Nanobody designs against a DUF937 domain-containing protein

A glutamate on one of the target's helices was the most distinctive residue of this site, lying against several residues of the starting nanobody's CDR2 loop at once. The target was a DUF937 domain-containing protein from Actinomadura, and the sequence used may be a single domain of it. All structures and binding outcomes described here were computed, and none was measured.

Target sequence: MAEIKTTELGQMLVELARAGLADQVGSWISDDTDNSPVTGEQLRSALPEEVLREAAEEAGMTVEELADQLARELPTIADALTPGGELPGGD

Starting nanobody sequence: QVQLQESGGGLVQAGGSLRLSCAASGTDLSDYNVGWYRQAPGKQREWVAGIAPAGTLVYADFVKGRFTISRDNAKNTVFLQMNSLKPEDTAVYYCNRGTGKSRRSPSPWGKGTQVTVSS

Co-folded model of the target and the binder:
């Protein structure tokens, strides 16, 4: 069972945006835009391998399974977390 | 027609526990993100915990393992088990169904359930 803290989620979204997925992340935060998808492979390429590996181990899944689950769920999770328009994580 | 009803709040001493329930009608919670939020007087409503359709959990950092969100699909209910409660956890707690795969409108906010933690 995958667990994320809100600050880790914010950092993840920033890392995805920096890795060339900024349009996708922006679509997830905007209420007026259809969510643009990402793949588990894109997440694995964009996110720190150590973080994904540790999260997958705690969840009892492979890194590939976790990345695929997050790819399905991050768009709606990000949308749910931003009703006040705040993107966690920092410059 | 979507209705979410929060329950399980009350007055508890610091260190105590409460279990909040979010029962839904007019929607199947298993298809959506469901989140718990809280609002103390004079503060903005803030995220506490959420559960996504495939089971991904998202917790606010202040939870620090003290709260556990869970879902019972047969009862169409989401729970928040709150342990090791502190006076700063005092707030009205709300649940809300977010958007699902089809970008449907979020549920309206309910009245919430008051949690009061005395020192």
């Amino acid at each position: 069972m995958a667990e994320i803290k809100t600050t880790e989620l914010g950092q993840m979204l920033v890392e995805l945006a920096r890795a060339g997925l900024a349009d996708q992340v922006g679509s997830w935060i905007s209420d007026d835009t259809d969510n643009s998808p990402v793949t588990g492979e894109q997440l694995r390429s964009a996110l720190p391998e150590e973080v994904l590996r540790e999260a997958a181990e705690e969840a009892g899944m492979t890194v590939e399974e976790l990345a695929d689950q997050l790819a399905r769920e991050l768009p709606t999770i990000a949308d749910a977390l931003t009703p006040g328009g705040e993107l966690p994580g920092g410059d | 027609q979507v209705q979410l009803q929060e329950s399980g709040g009350g007055l508890v001493q610091a260190g105590g526990s409460l279990r909040l329930s979010c029962a839904a009608s007019g929607t199947d919670l298993s298809d959506y993100n469901v989140g718990w939020y809280r609002q103390a007087p004079g503060k903005q409503r803030e995220w506490v915990a959420g559960i996504a359709p495939a089971g991904t959990l998202v917790y606010a950092d202040f939870v620090k393992g003290r709260f556990t969100i869970s879902r019972d699909n047969a009862k169409n209910t989401v729970f928040l088990q709150m342990n090791s409660l502190k006076p700063e956890d005092t707030a009205v707690y709300y649940c809300n169904r977010g958007t699902g795969k089809s970008r449907r409108s979020p549920s309206p906010w309910g009245k919430g359930t008051q949690v009061t933690v005395s020192s």

Residues are numbered sequentially along each chain, without an antibody numbering scheme. The glutamate was the target's E73, in a helical stretch that also presented Q69, T76, I77, D79, A80 and L81. The binder's CDR2 lay against this stretch and paired, backbone to backbone, with the target's N-terminal strand. CDR1 touched the target's T76 and I77, while CDR3 reached D79 and the loop around T33. Each design added one mutation to the best design so far and was compared with it.

The first design carried A52Q, in CDR2, and was predicted to bind far worse. The binder's alanine had rested against the target's E73 and I77, whereas the glutamine version could not be placed on the target with confidence. The longer, polar side chain may have needed more room than the helix surface allowed.

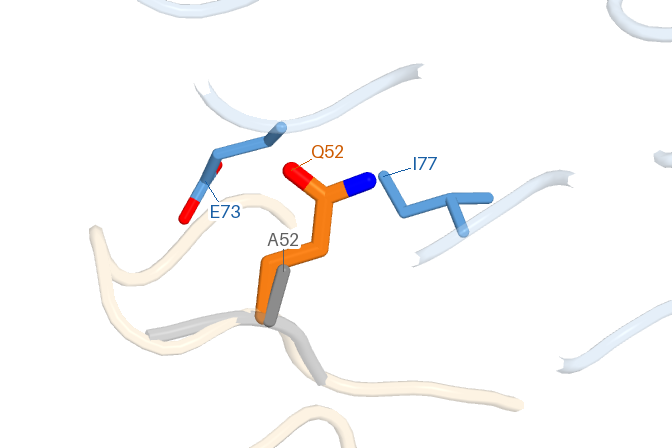
A52Q beside the target's E73 and I77, with the variant laid onto the earlier design's pose; in all close-ups the old side chain is gray, the new one orange and target residues blue. In every panel, a dashed line is a polar contact in that particular model; the description keeps to bonds found in a majority of the models.

With A54V, also in CDR2, predicted affinity fell. The alanine had lain against the target's Q69 and E73, with its backbone hydrogen-bonded to E73. No reliable binding arrangement emerged for the valine, so the cause was uncertain. Valine branches right next to the backbone, which may have been awkward where the backbone itself met the target.

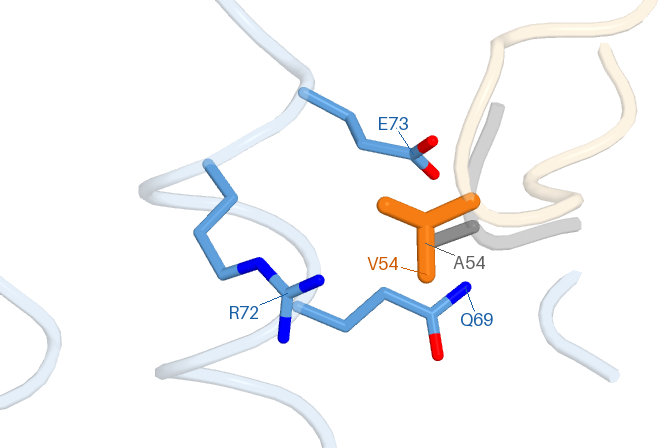
A54V with the target's Q69, R72 and E73.

T99L, in CDR3, left predicted binding about where it was. The threonine had formed a hydrogen bond with the target's D79, while the leucine, which has no hydroxyl, made no consistent contact. That bond apparently contributed little, as can happen when water is an equally good partner. The mutation was not kept.

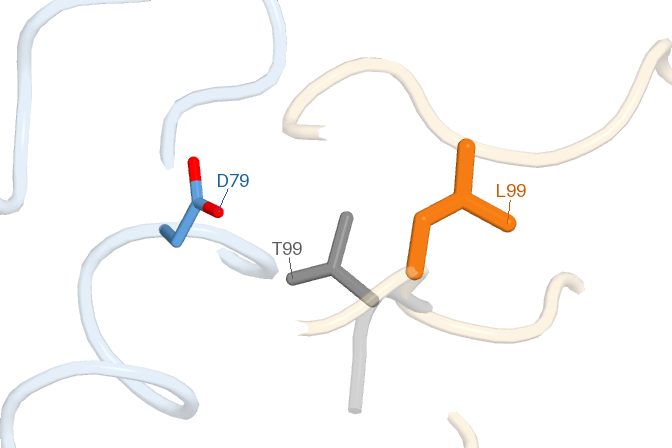
T99L with the target's D79.

Predicted binding was far weaker with A52L. The alanine's fit against the target's E73 and I77 gave way to a complex with no dependable pose. Leucine might seem a natural partner for an isoleucine, but it fared as the polar glutamine had, which suggested that size was the difficulty.

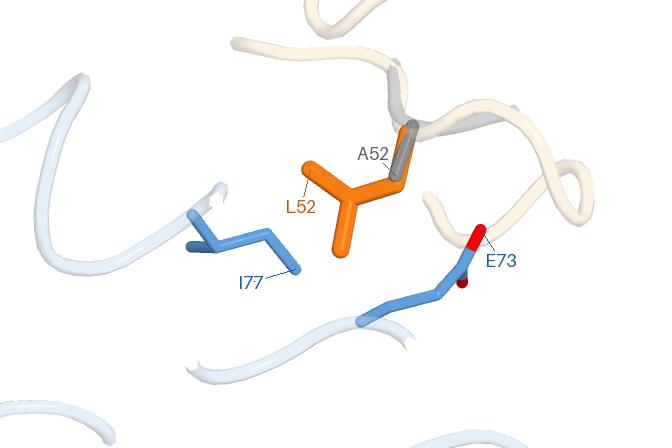
A52L near the target's E73 and I77, with the variant laid onto the earlier design's pose.

L57Y, in CDR2, was predicted to be very harmful. The leucine had sat in the segment paired with the target's N-terminal strand, its backbone bonded to A2 and I4 and its side chain lying on M1 and E3. With tyrosine, the binder's position became uncertain. A broad, rigid ring may not have settled where the leucine did.

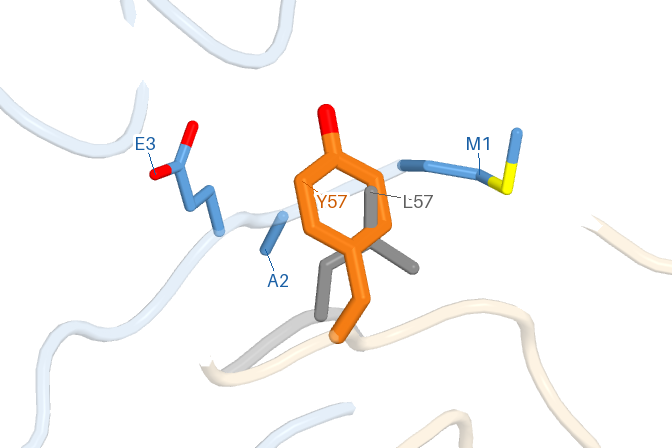
L57Y with the target's M1, A2 and E3.

The design with L57D was predicted to bind much worse, and it too lacked a trustworthy pose. Aspartate offered little of the nonpolar surface that leucine had laid on the target's M1 and E3, and it would have brought a negative charge close to E3. It also tends to be a poor strand former, so the backbone pairing may have suffered.

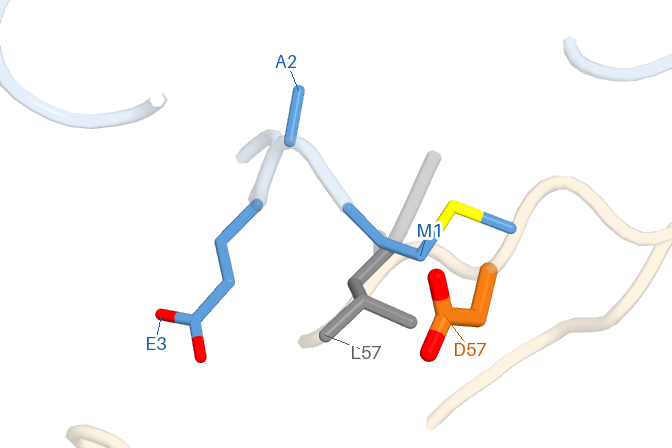
L57D with the target's M1, A2 and E3.

G98A, in CDR3, raised predicted affinity. The glycine had made no lasting contact, and the new methyl group rested on the target's A80. Further along the loop, the binder's K101 gained hydrogen bonds to the backbone of the target's S27, W28 and S30. Alanine allows fewer backbone conformations than glycine, so it may have steadied CDR3 in a shape that let the lysine reach them. This became the best design so far, and G98A was carried forward.

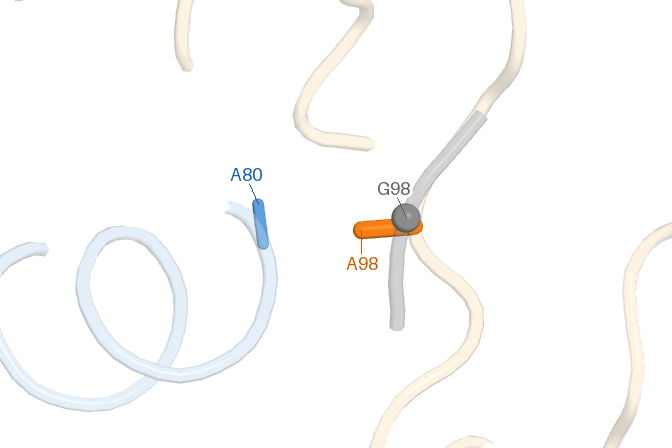
G98A with the target's A80.

Adding G100S made no real difference to predicted binding. This CDR3 glycine had only grazed the target's D79, and the serine found no regular partner. Replacing a glycine was evidently not enough in itself, and the mutation was left behind.

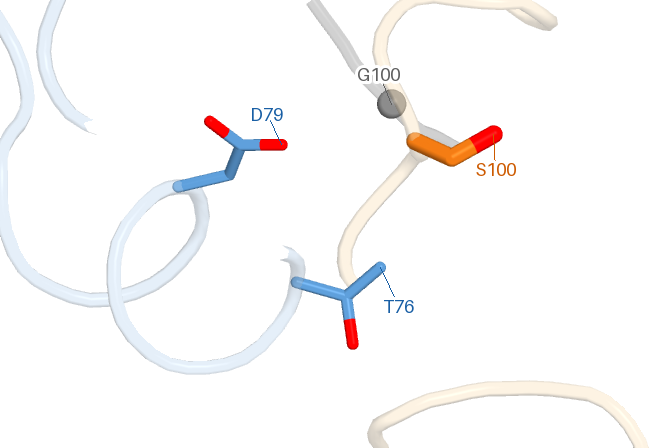
G100S with the target's T76 and D79.

With L57F, predicted affinity dropped sharply. The leucine's contacts with the target's M1 through I4 were again replaced by an unresolved pose. Phenylalanine is nonpolar and lacks tyrosine's hydroxyl, so hydrophobicity alone did not suffice. Taken together, the variants at this position suggested a need for leucine's particular size and shape as well as its nonpolar character.

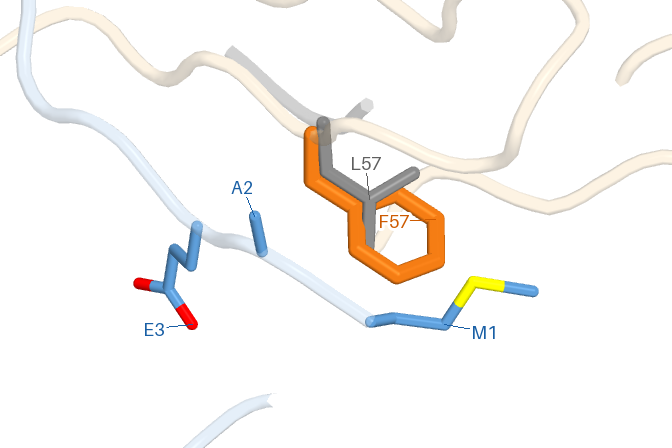
L57F with the target's M1, A2 and E3.

N33R, in CDR1, was predicted to be harmless but brought no gain. The asparagine had hydrogen-bonded to the side chain and backbone of the target's T76, whereas the arginine lay against A80. The binder's A98 lost its own contact with A80, and its K101 no longer leaned on the target's D31 and D79. The gains and losses may have cancelled, or the bonds to T76 may have been worth little. Asparagine stayed in place.

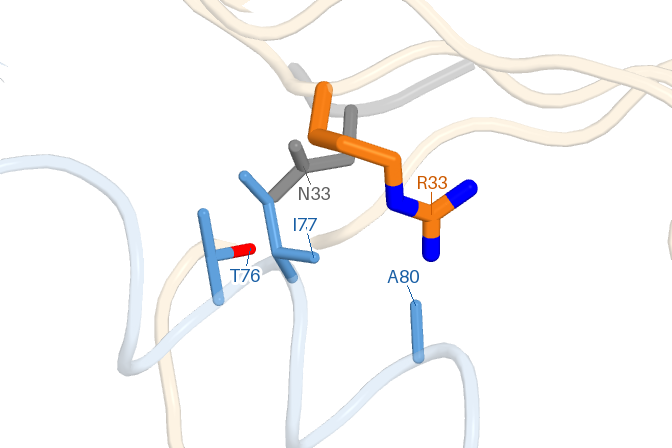
N33R with the target's T76, I77 and A80.

For A54L, predicted binding was stronger. Leucine kept the alanine's contacts with the target's Q69 and E73 and extended them to R72, and the backbone at this position now hydrogen-bonded to Q69 as well as E73. Those target residues are polar at their tips, but their carbon stems offer a surface for a nonpolar side chain. Leucine branches one carbon further out than valine, which may have let it cover that surface without crowding the backbone. The best design so far now carried G98A/A54L.

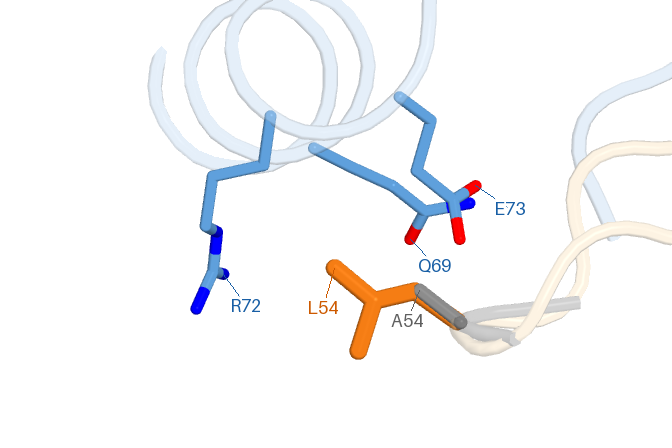
A54L with the target's Q69, R72 and E73.

L54Y was predicted to bind worse. Tyrosine touched the same target residues as leucine, Q69, R72 and E73, and kept the same backbone bonds. Nearby, a backbone bond to E73 shifted from the binder's T56 to its G55. Further off, the binder's W47 gained contact with the target's T6, and its S102 lost hold of D31 and P83. The ring may have nudged the binder out of position, though the contacts gave no clear explanation. Leucine was retained.

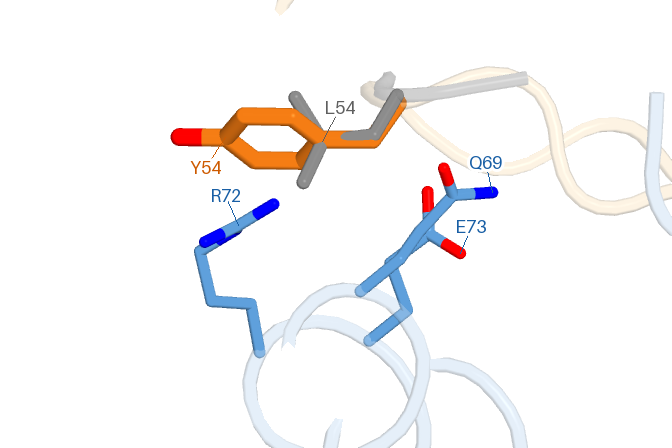
L54Y with the target's Q69, R72 and E73.

V58S, in CDR2, made predicted binding much weaker. The valine had packed against the target's I77, while the serine only brushed I4. The binder's N33 also lost contact with I77, and in CDR3 a hydrogen bond from S102 to the target's D31 gave way to one from R104 to that residue's backbone. A small polar side chain probably left the nonpolar surface around I77 poorly covered, and it may also have loosened the strand next to the binder's L57.

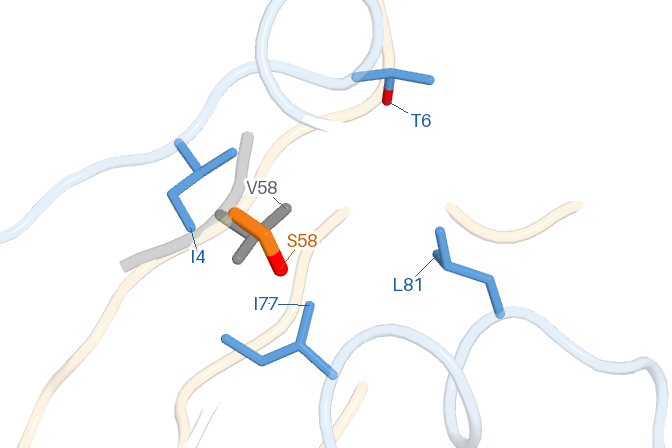
V58S with the target's I4, T6, I77 and L81.

Predicted affinity fell steeply with A52E. The glutamate kept the alanine's contacts with the target's E73 and I77, reached T76, and hydrogen-bonded to T76 and the backbone of I77. However, its negative charge sat close to that of E73, and the binder's N33 lost its bonds to T76 and its contact with I77. Repulsion probably added to the cost, but uncharged glutamine and leucine had also fared badly here, so crowding was the likelier common cause.

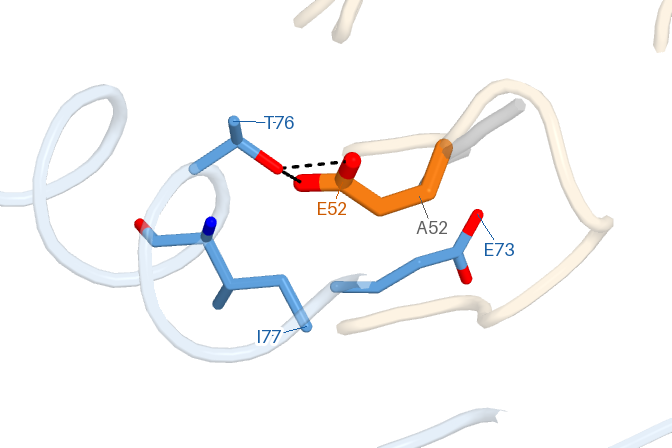
A52E with the target's E73, T76 and I77.

K101N, in CDR3, was predicted to be harmful. The lysine had formed a salt bridge with the target's D79 and hydrogen bonds to N35 and the backbone of S27, W28, S30 and T33. Asparagine made only glancing contact with D34, N35 and D79. The binder's S102 and R104 lost contacts too, although its G100 gained a backbone bond to the target's N35. A long side chain with a positive tip seemed well suited to this acidic region lined with backbone oxygens, and asparagine had neither the reach nor the charge.

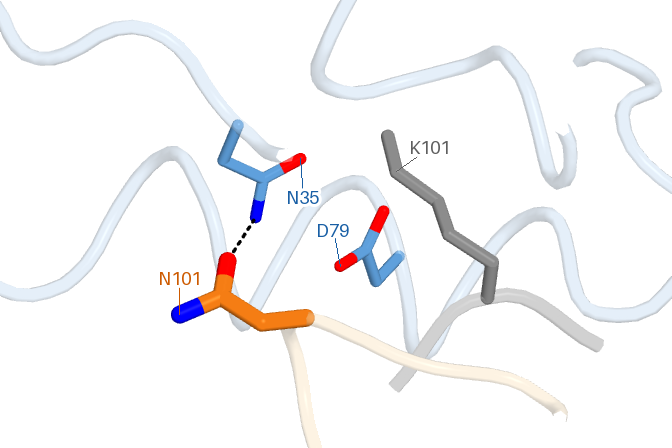
K101N with the target's N35 and D79, with the old binder laid onto the new pose.

With N33L, the binder was predicted to bind better. Leucine gave up the asparagine's hydrogen bonds to the target's T76 but still lay against T76 and I77. Some other contacts disappeared, including those between the binder's A52 and the target's I77, K101 and the target's W28, and S102 and the target's D31, so the contacts alone did not account for the gain. A plausible reading was that this nonpolar patch suited leucine better than a polar amide, in keeping with arginine having dropped the same bonds at no net cost. N33L was kept.

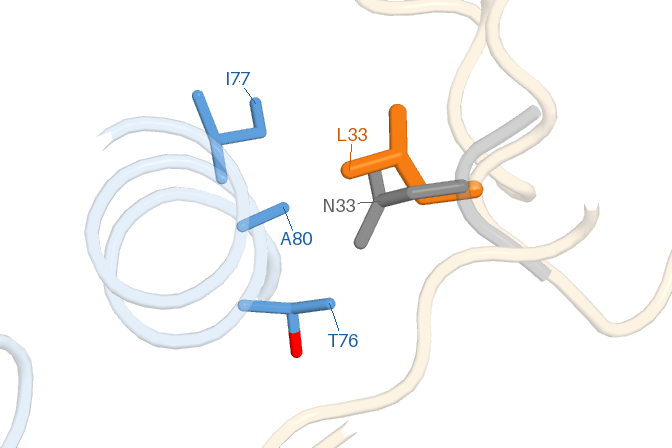
N33L with the target's T76, I77 and A80.

The best design overall carried N33L/A54L/G98A. It was predicted to bind far better than the starting nanobody, and its interface was modelled with confidence. A98 no longer made steady contact with the target's A80, which fitted the idea that it acted through the shape of CDR3.

Final nanobody sequence: QVQLQESGGGLVQAGGSLRLSCAASGTDLSDYLVGWYRQAPGKQREWVAGIAPLGTLVYADFVKGRFTISRDNAKNTVFLQMNSLKPEDTAVYYCNRATGKSRRSPSPWGKGTQVTVSS

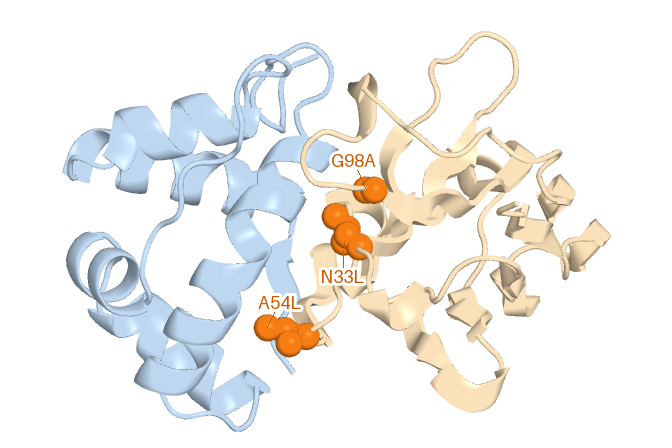
The whole final complex, with the target in pale blue, the binder in pale orange and the side chains that differ from the start as orange spheres.

Against this target, the predictions favored nonpolar side chains of the right size along the helix: the binder's L33 on the target's T76 and I77, V58 on I77 and L81, and L54 across Q69, R72 and E73. They favored alanine at binder position 52 and leucine at 57, where the backbone, with that of Y59, paired with the target's N-terminal strand. In CDR3 they favored alanine over glycine at 98 and a long, positive lysine at 101, facing the target's D79 and the S27 to N35 stretch. The binder's R103 and R104 also formed salt bridges with aspartates there, and its T56 bonded to the target's Q69 and E73, though these positions were never varied. The mutations tried at 99 and 100 made little predicted difference. The predictions argued against larger side chains at 52, valine or tyrosine at 54, aromatic rings or aspartate at 57, serine at 58, and a short, neutral replacement for K101.